Swapping side chains on a minibinder for dihydrolipoamide dehydrogenase

The starting design is a 67-residue minibinder that lays its first and third helices across strands and loops of dihydrolipoamide dehydrogenase from Galbibacter. All structures and binding outcomes here are computed, and none is measured in an experiment.

Target sequence: MKKIITLLFVATLVFTSCEGPEGPPGPPGYDGAVAEFFETTVNFNSANEFSQLIPIPDNIEISDFDVLQVYLLWGQDNNGNDIWRALPQTRQLDQGDLIYNFDYTIADVNLFLEAADFDLNTLLPGDTQNQVFRIAIIPSYQAKNMDLSNMDQVMKAANIKSIQKLN

Starting design: MSEIERLYLKYARALEQRPGPDAEELLREVRAAYERLKASGDIKALKRVFVALVKRGRREQRERAAQ

Predicted complex (target, then binder):
């Protein structure tokens, strides 16, 4: 039973990773493509199976050559500045590891929680409610030259001036 | 090309990108919704159908993996 559960968990992660970015380099003329960011606040609960499907906003053009990265608002530093962490992100809880994760298509981003060692229904509101995510949509040829784990670097490199909030 | 047709084609491709045991059925359903809605141009209704189909496909995939 543990081997089957472990294999399913690993297969799910590998499958999501393998289906993430669609691979080939963009065609000529990509200079008009720009990175886009949008922000959404979500709640996770049993009613939504701890998963939230986020349609990509209609005003954002996305292609097979774009890479998506998601950042979670983790908290604030000692100066009150927001701390953003790239998904997949693990939060170590007393009952086990909670993983914030995502996958996507050209039309949607799915944000979801995973835990191998405990029931997600035991989670407290601080880990499930009012969770703020930023989604970056980046042309693949630009993404190859970025540290995608660093949201501020990505925003600076992409010259992002403002971020669309969905809610 | 109309806005609702462009969104339909995008949603159909997104459903193809998500693996699942019933992808052909989901594709038929989004096409049927588009055919019903294309005259009115009701893109909001088409988006609601798309979201419902993706959620159903994900649930069916999880249920299959649990067997």
């Amino acid at each position: 039973m543990k081997k089957i559960i472990t294999l399913l968990f690993v297969a799910t992660l590998v499958f999501t990773s393998c289906e993430g970015p669609e691979g080939p380099p963009g065609p000529p003329g990509y200079d008009g493509a720009v990175a886009e960011f949008f922000e959404t606040t979500v709640n996770f609960n049993s009613a939504n199976e701890f998963s939230q499907l986020i349609p990509i906003p209609d005003n954002i053009e996305i292609s097979d050559f774009d890479v998506l990265q998601v950042y979670l608002l983790w908290g604030q530093d000692n100066n009150g500045n927001d701390i953003w962490r790239a998904l997949p992100q693990t939060r170590q809880l007393d009952q086990g590891d909670l993983i914030y994760n995502f996958d996507y298509t050209i039309a949607d981003v799915n944000l979801f929680l995973e835990a191998a060692d405990f029931d997600l229904n035991t989670l407290l509101p601080g880990d499930t409610q009012n969770q703020v995510f930023r989604i970056a949509i980046i042309p693949s040829y630009q993404a190859k030259n970025m540290d995608l784990s660093n949201m501020d670097q990505v925003m600076k490199a992409a010259n992002i001036k403002s971020i669309q909030k969905l809610n | 090309m109309s806005e609702i047709e462009r969104l339909y084609l995008k949603y159909a491709r997104a459903l193809e990108q998500r693996p699942g045991p019933d992808a052909e059925e989901l594709l038929r359903e989004v096409r049927a919704a588009y055919e019903r809605l294309k005259a009115s141009g009701d893109i909001k209704a088409l988006k609601r159908v798309f979201v419902a189909l993706v959620k159903r496909g994900r649930r069916e995939q999880r249920e299959r993996a649990a067997q």

Helix 1 covers the target's T105, I106 and A107, while helix 3 rests against its L53 and P55. Around this patch, the binder's basic side chains pair with the target's acidic E49, D58, D64, D103 and D108.

1. R58F replaces a helix 3 arginine that forms a salt bridge with target D103 and leans on N110. Would dropping it mean missing a better binder? Prediction: No, drop it; binding declines sharply from the start. F58 comes with no reliable pose, so the lost charge pair is only a possible cause in this design.

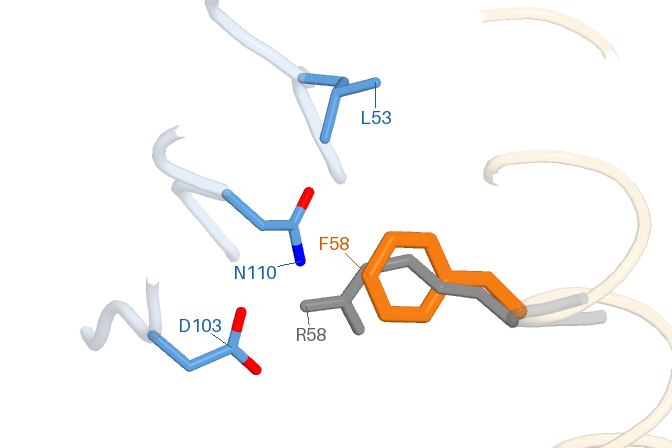
R58F near target L53, D103 and N110, with the old side chain gray, the new one orange and target residues blue. Throughout, dashed lines are the polar contacts of just the one model drawn; the text counts only contacts that most of the models share.

2. Q61R changes a helix 3 glutamine with no lasting target contact. What is the effect on binding? Prediction: Decline. The binder's placement becomes uncertain, and the contacts don't explain why.

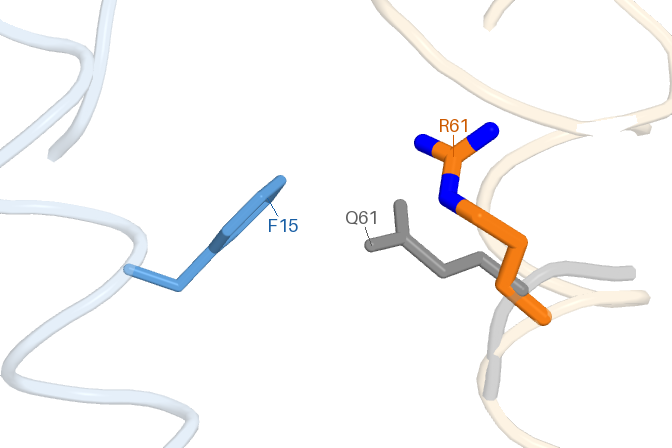
Q61R with target F15.

3. R18Y removes a helix 1 arginine that bridges to target D103 and D108 and lies against T105. Which way does binding move? Prediction: Steeply downward. No dependable pose emerges. Tyrosine has no positive charge to offer the two aspartates, which probably accounts for the loss.

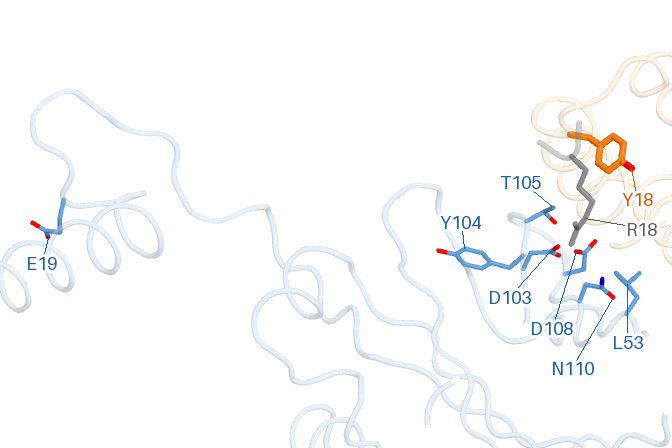
R18Y among target residues including D103, T105 and D108.

4. K10V shortens a helix 1 lysine that rests on target I106 and A107. Would it hurt binding? Prediction: Yes, badly. The binder has no clear placement. Valine may lack the reach of lysine's long carbon chain, and its branched shape is less suited to a helix.

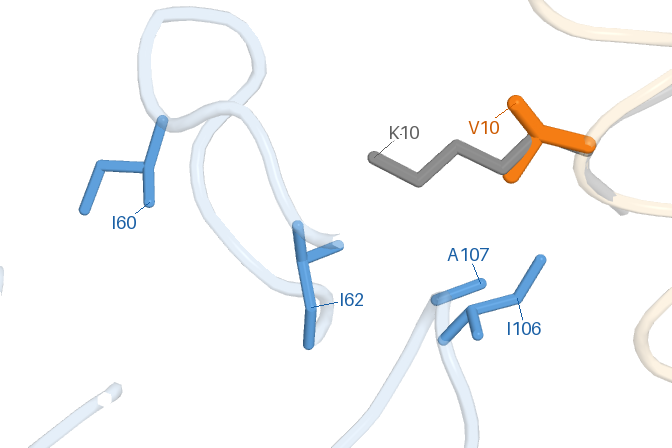
K10V near target I60, I62, I106 and A107.

5. R13Q alters a helix 1 arginine that pairs with target D64 and touches I106. Keep, cut or indifferent? Prediction: Cut; binding worsens, and the start remains the current lead. The new pose is uncertain, but neutral glutamine cannot form the salt bridge, a likely cost.

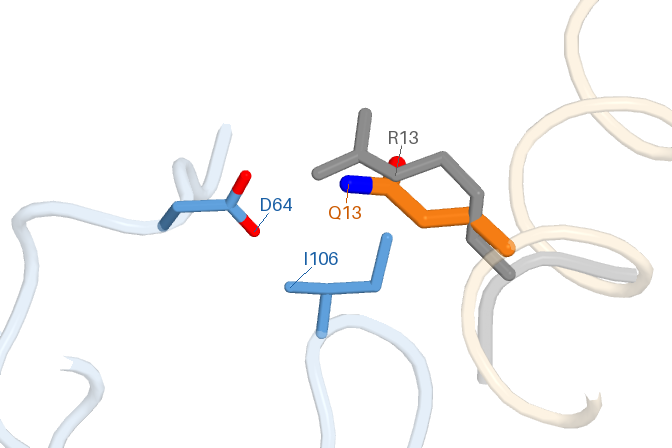
R13Q beside target D64 and I106.

6. K55E reverses the charge of a helix 3 lysine that only grazes target L53. Would skipping it mean missing a better binder? Prediction: Yes, keep it; it binds better and becomes the current lead. E55 settles against L53. Binder V51 picks up target P55, binder K47 shifts its packing from P55 to D58, and binder A14 and F50 leave target A107. The closer fit around L53 may help, as might easing repulsion among the binder's many positive charges.

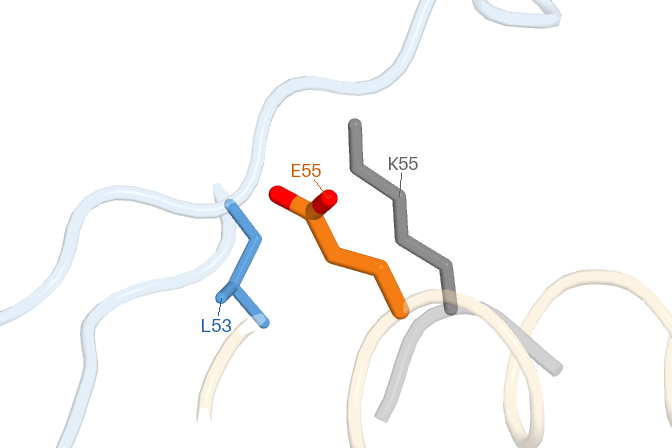
K55E next to target L53.

7. P19F replaces a helix 1 proline that has no consistent contact with the target. In which direction does binding go? Prediction: Strongly upward, making K55E/P19F the current lead. F19 makes no steady contact either. However, binder A14 and F50 regain target A107, and K47 moves its packing back from target D58 to P55, while Q17 loses a hydrogen bond to target D64. The benefit looks indirect: removing proline may let the end of helix 1 adopt a better shape.

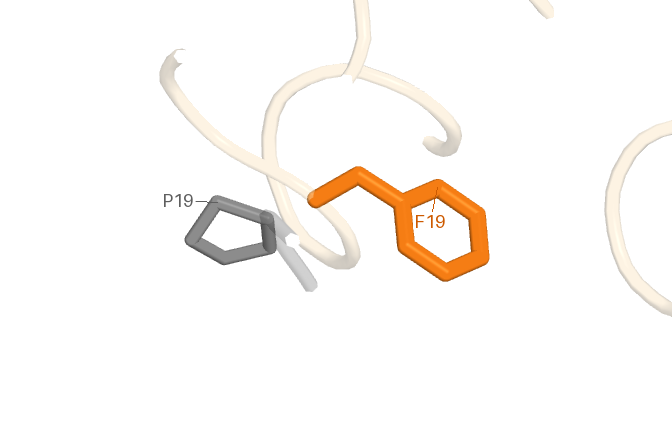
P19F, with no target residue close enough to draw.

8. V54F enlarges a helix 3 valine that sits on target L53. Would binding suffer? Prediction: Yes, severely. The complex has no trustworthy pose. The site may need a compact nonpolar side chain, with too little room for a ring.

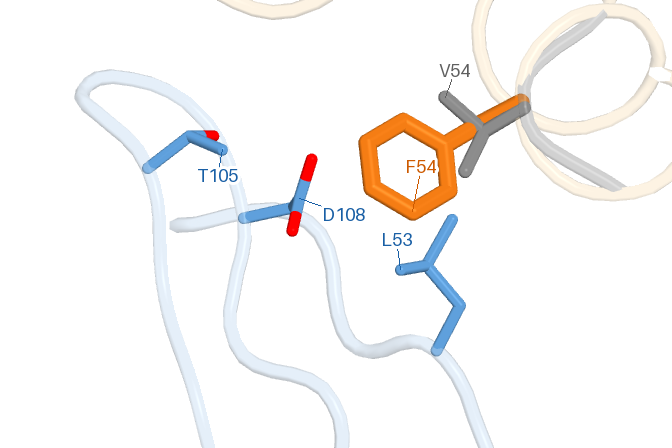
V54F near target L53, T105 and D108.

9. I43S changes a helix 3 isoleucine that just brushes target D58. Is it a keep, a cut or a toss-up? Prediction: A toss-up; binding is about flat, and the swap is left behind. S43 has no regular target contact, suggesting that this position contributes little.

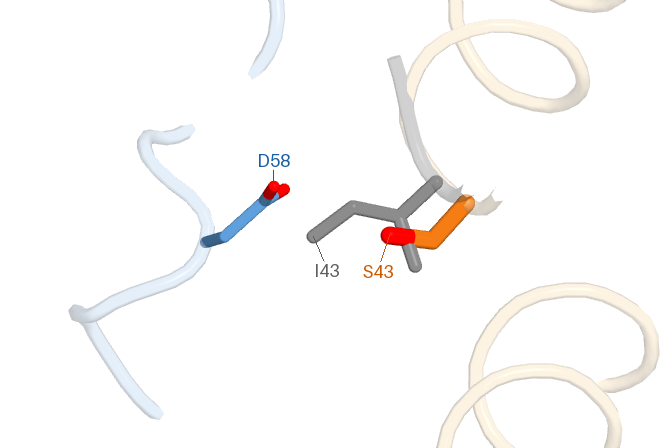
I43S with target D58.

10. V54E puts a charge in place of the binder valine on target L53. Would leaving it out cost us a better binder? Prediction: No, drop it; binding falls far below the current lead. E54 still meets L53, but binder V51 no longer does. A carboxylate probably fares poorly in this greasy contact, where it would have to give up water.

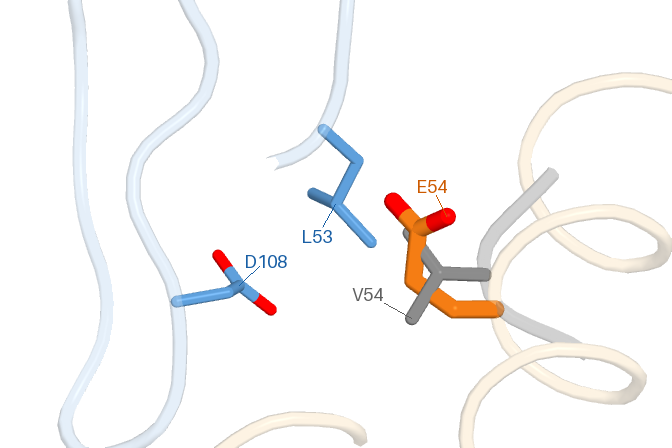
V54E beside target L53 and D108.

11. A14V adds bulk to a helix 1 alanine tucked against target T105 and A107. What is the short verdict on binding? Prediction: Steep decline. The variant cannot be placed with confidence. Valine's two extra methyl groups plausibly keep the helix from approaching so closely.

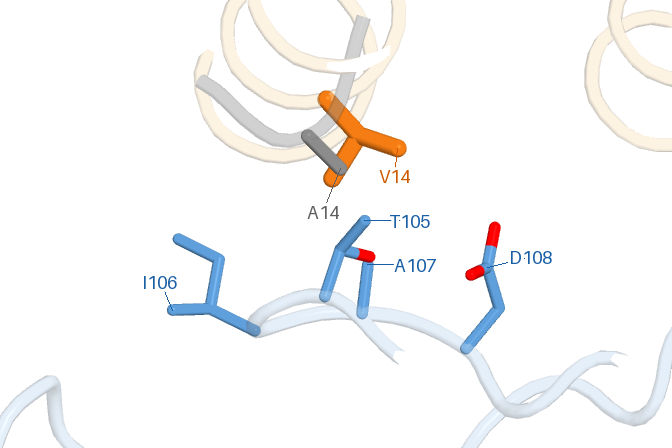
A14V with target T105, I106, A107 and D108.

12. F50R replaces a helix 3 ring that lies over target A107 and D108. Does binding go up, down or nowhere? Prediction: Far down. R50 makes a salt bridge with D108, but binder Y11, A14 and K47 lose their packing against target A107, T105 and P55, respectively. The new charge pair apparently cannot replace a ring that helps seat both helices.

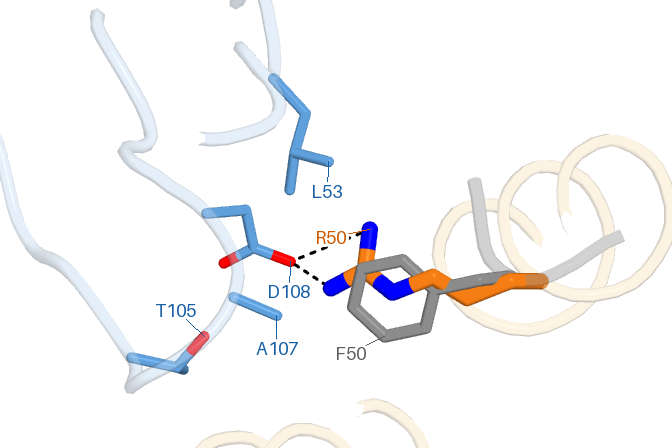
F50R near target L53, T105, A107 and D108.

13. A65R changes an alanine near the end of helix 3 with no stable target contact. Would it weaken the binder's hold? Prediction: No, likely no real effect, and the current lead stands. R65 finds no steady partner either, so its charge presumably goes unused.

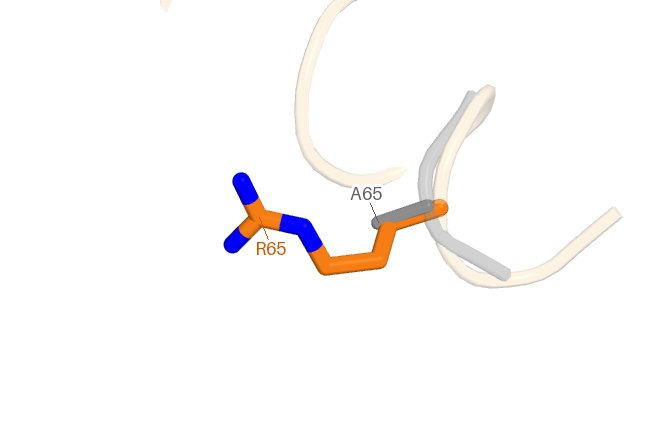
A65R, with no target residue near enough to show.

14. Q17L swaps out a helix 1 glutamine that touches target T105 and I106 and hydrogen-bonds to the I106 backbone. Keep it, cut it or shrug? Prediction: Cut; binding is much worse. L17 holds no lasting contact. Leucine's side chain cannot make that hydrogen bond, which likely helps fix the helix to the target loop.

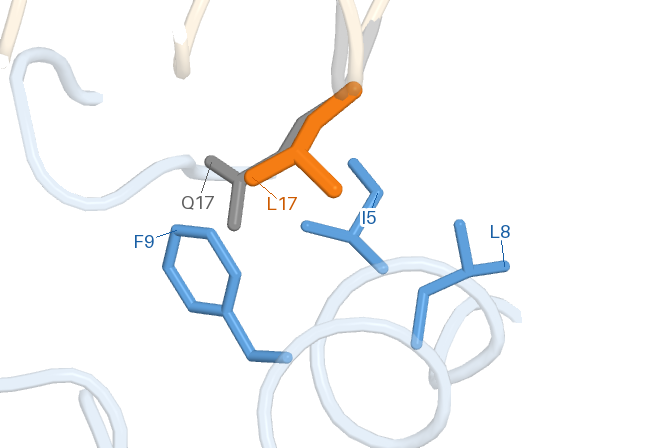
Q17L with target I5, L8 and F9.

15. R58F returns, now on K55E/P19F, where binder R58 only skims target S51 and N110. Would passing on it mean missing a better binder? Prediction: Yes, keep it; binding improves, and this becomes the current lead. F58 rests on N110, and binder R62 gains packing against target E49, though Q17 loses its packing against target I106. Unlike in design 1, the arginine has no salt bridge with target D103 to give up, so the ring probably adds contact at little cost.

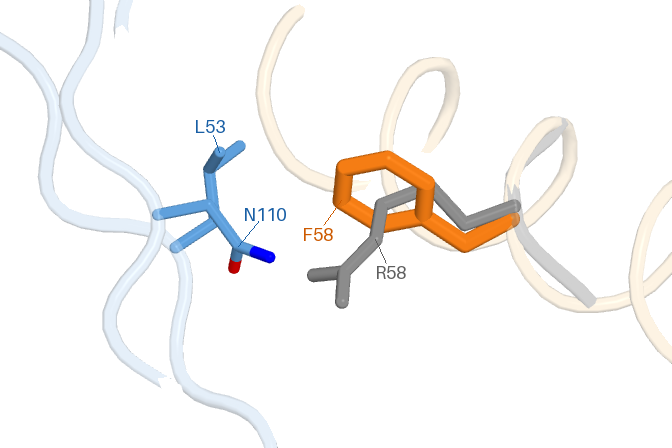
R58F beside target L53 and N110.

16. F50N puts a small polar side chain in place of the binder ring covering target A107 and D108. What verdict describes the effect on binding? Prediction: Decline. N50 hardly reaches D108, and the pose shifts. Binder Q17 loses its hydrogen bond to the target backbone, and K47 and V51 come off target P55. As with F50R, the ring's broad nonpolar face seems to be what is missing.

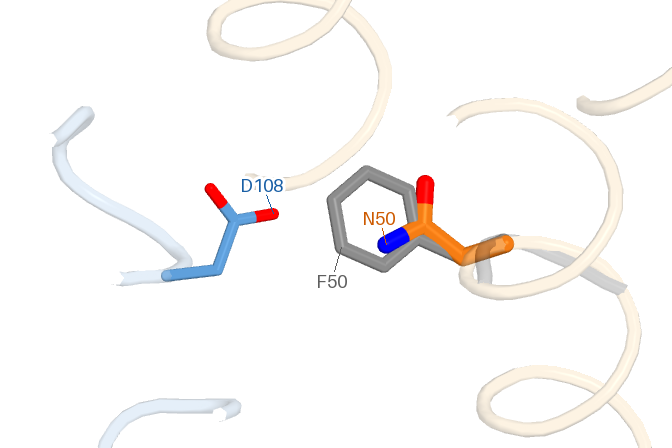
F50N next to target D108.

The best design overall is K55E/P19F/R58F, predicted to bind far better than the start, with a confidently modelled interface.

Final sequence: MSEIERLYLKYARALEQRFGPDAEELLREVRAAYERLKASGDIKALKRVFVALVERGFREQRERAAQ

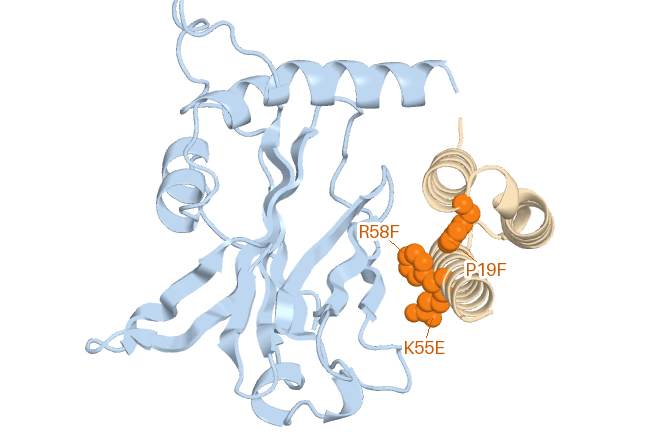
The final complex, with the target pale blue, the binder pale orange and the side chains changed from the start as orange spheres.

So what does this target want? On binder helix 1, the predictions favor arginines at 13 and 18, the first facing target D64 and the second D103 and D108. They also favor a long side chain at 10, a tiny one at 14, and a glutamine at 17 that can hydrogen-bond to the target's I106 backbone. On helix 3, they favor an aromatic ring at 50 over target A107 and D108, and a compact nonpolar residue at 54 against target L53.

The predicted gains come from glutamate at binder position 55, phenylalanine in place of proline at 19, and phenylalanine at 58, which helps in the design where R58 has already lost its salt bridge. Neither E55 nor F19 is a steady contact in the final model, so positions outside the interface deserve attention too. The predictions argue against removing the salt bridges on helix 1, crowding positions 14 and 54, or putting charged or polar groups in place of the nonpolar contacts at 50 and 54. Acidic as this surface is, extra arginines at 61 or 65 bring no predicted benefit.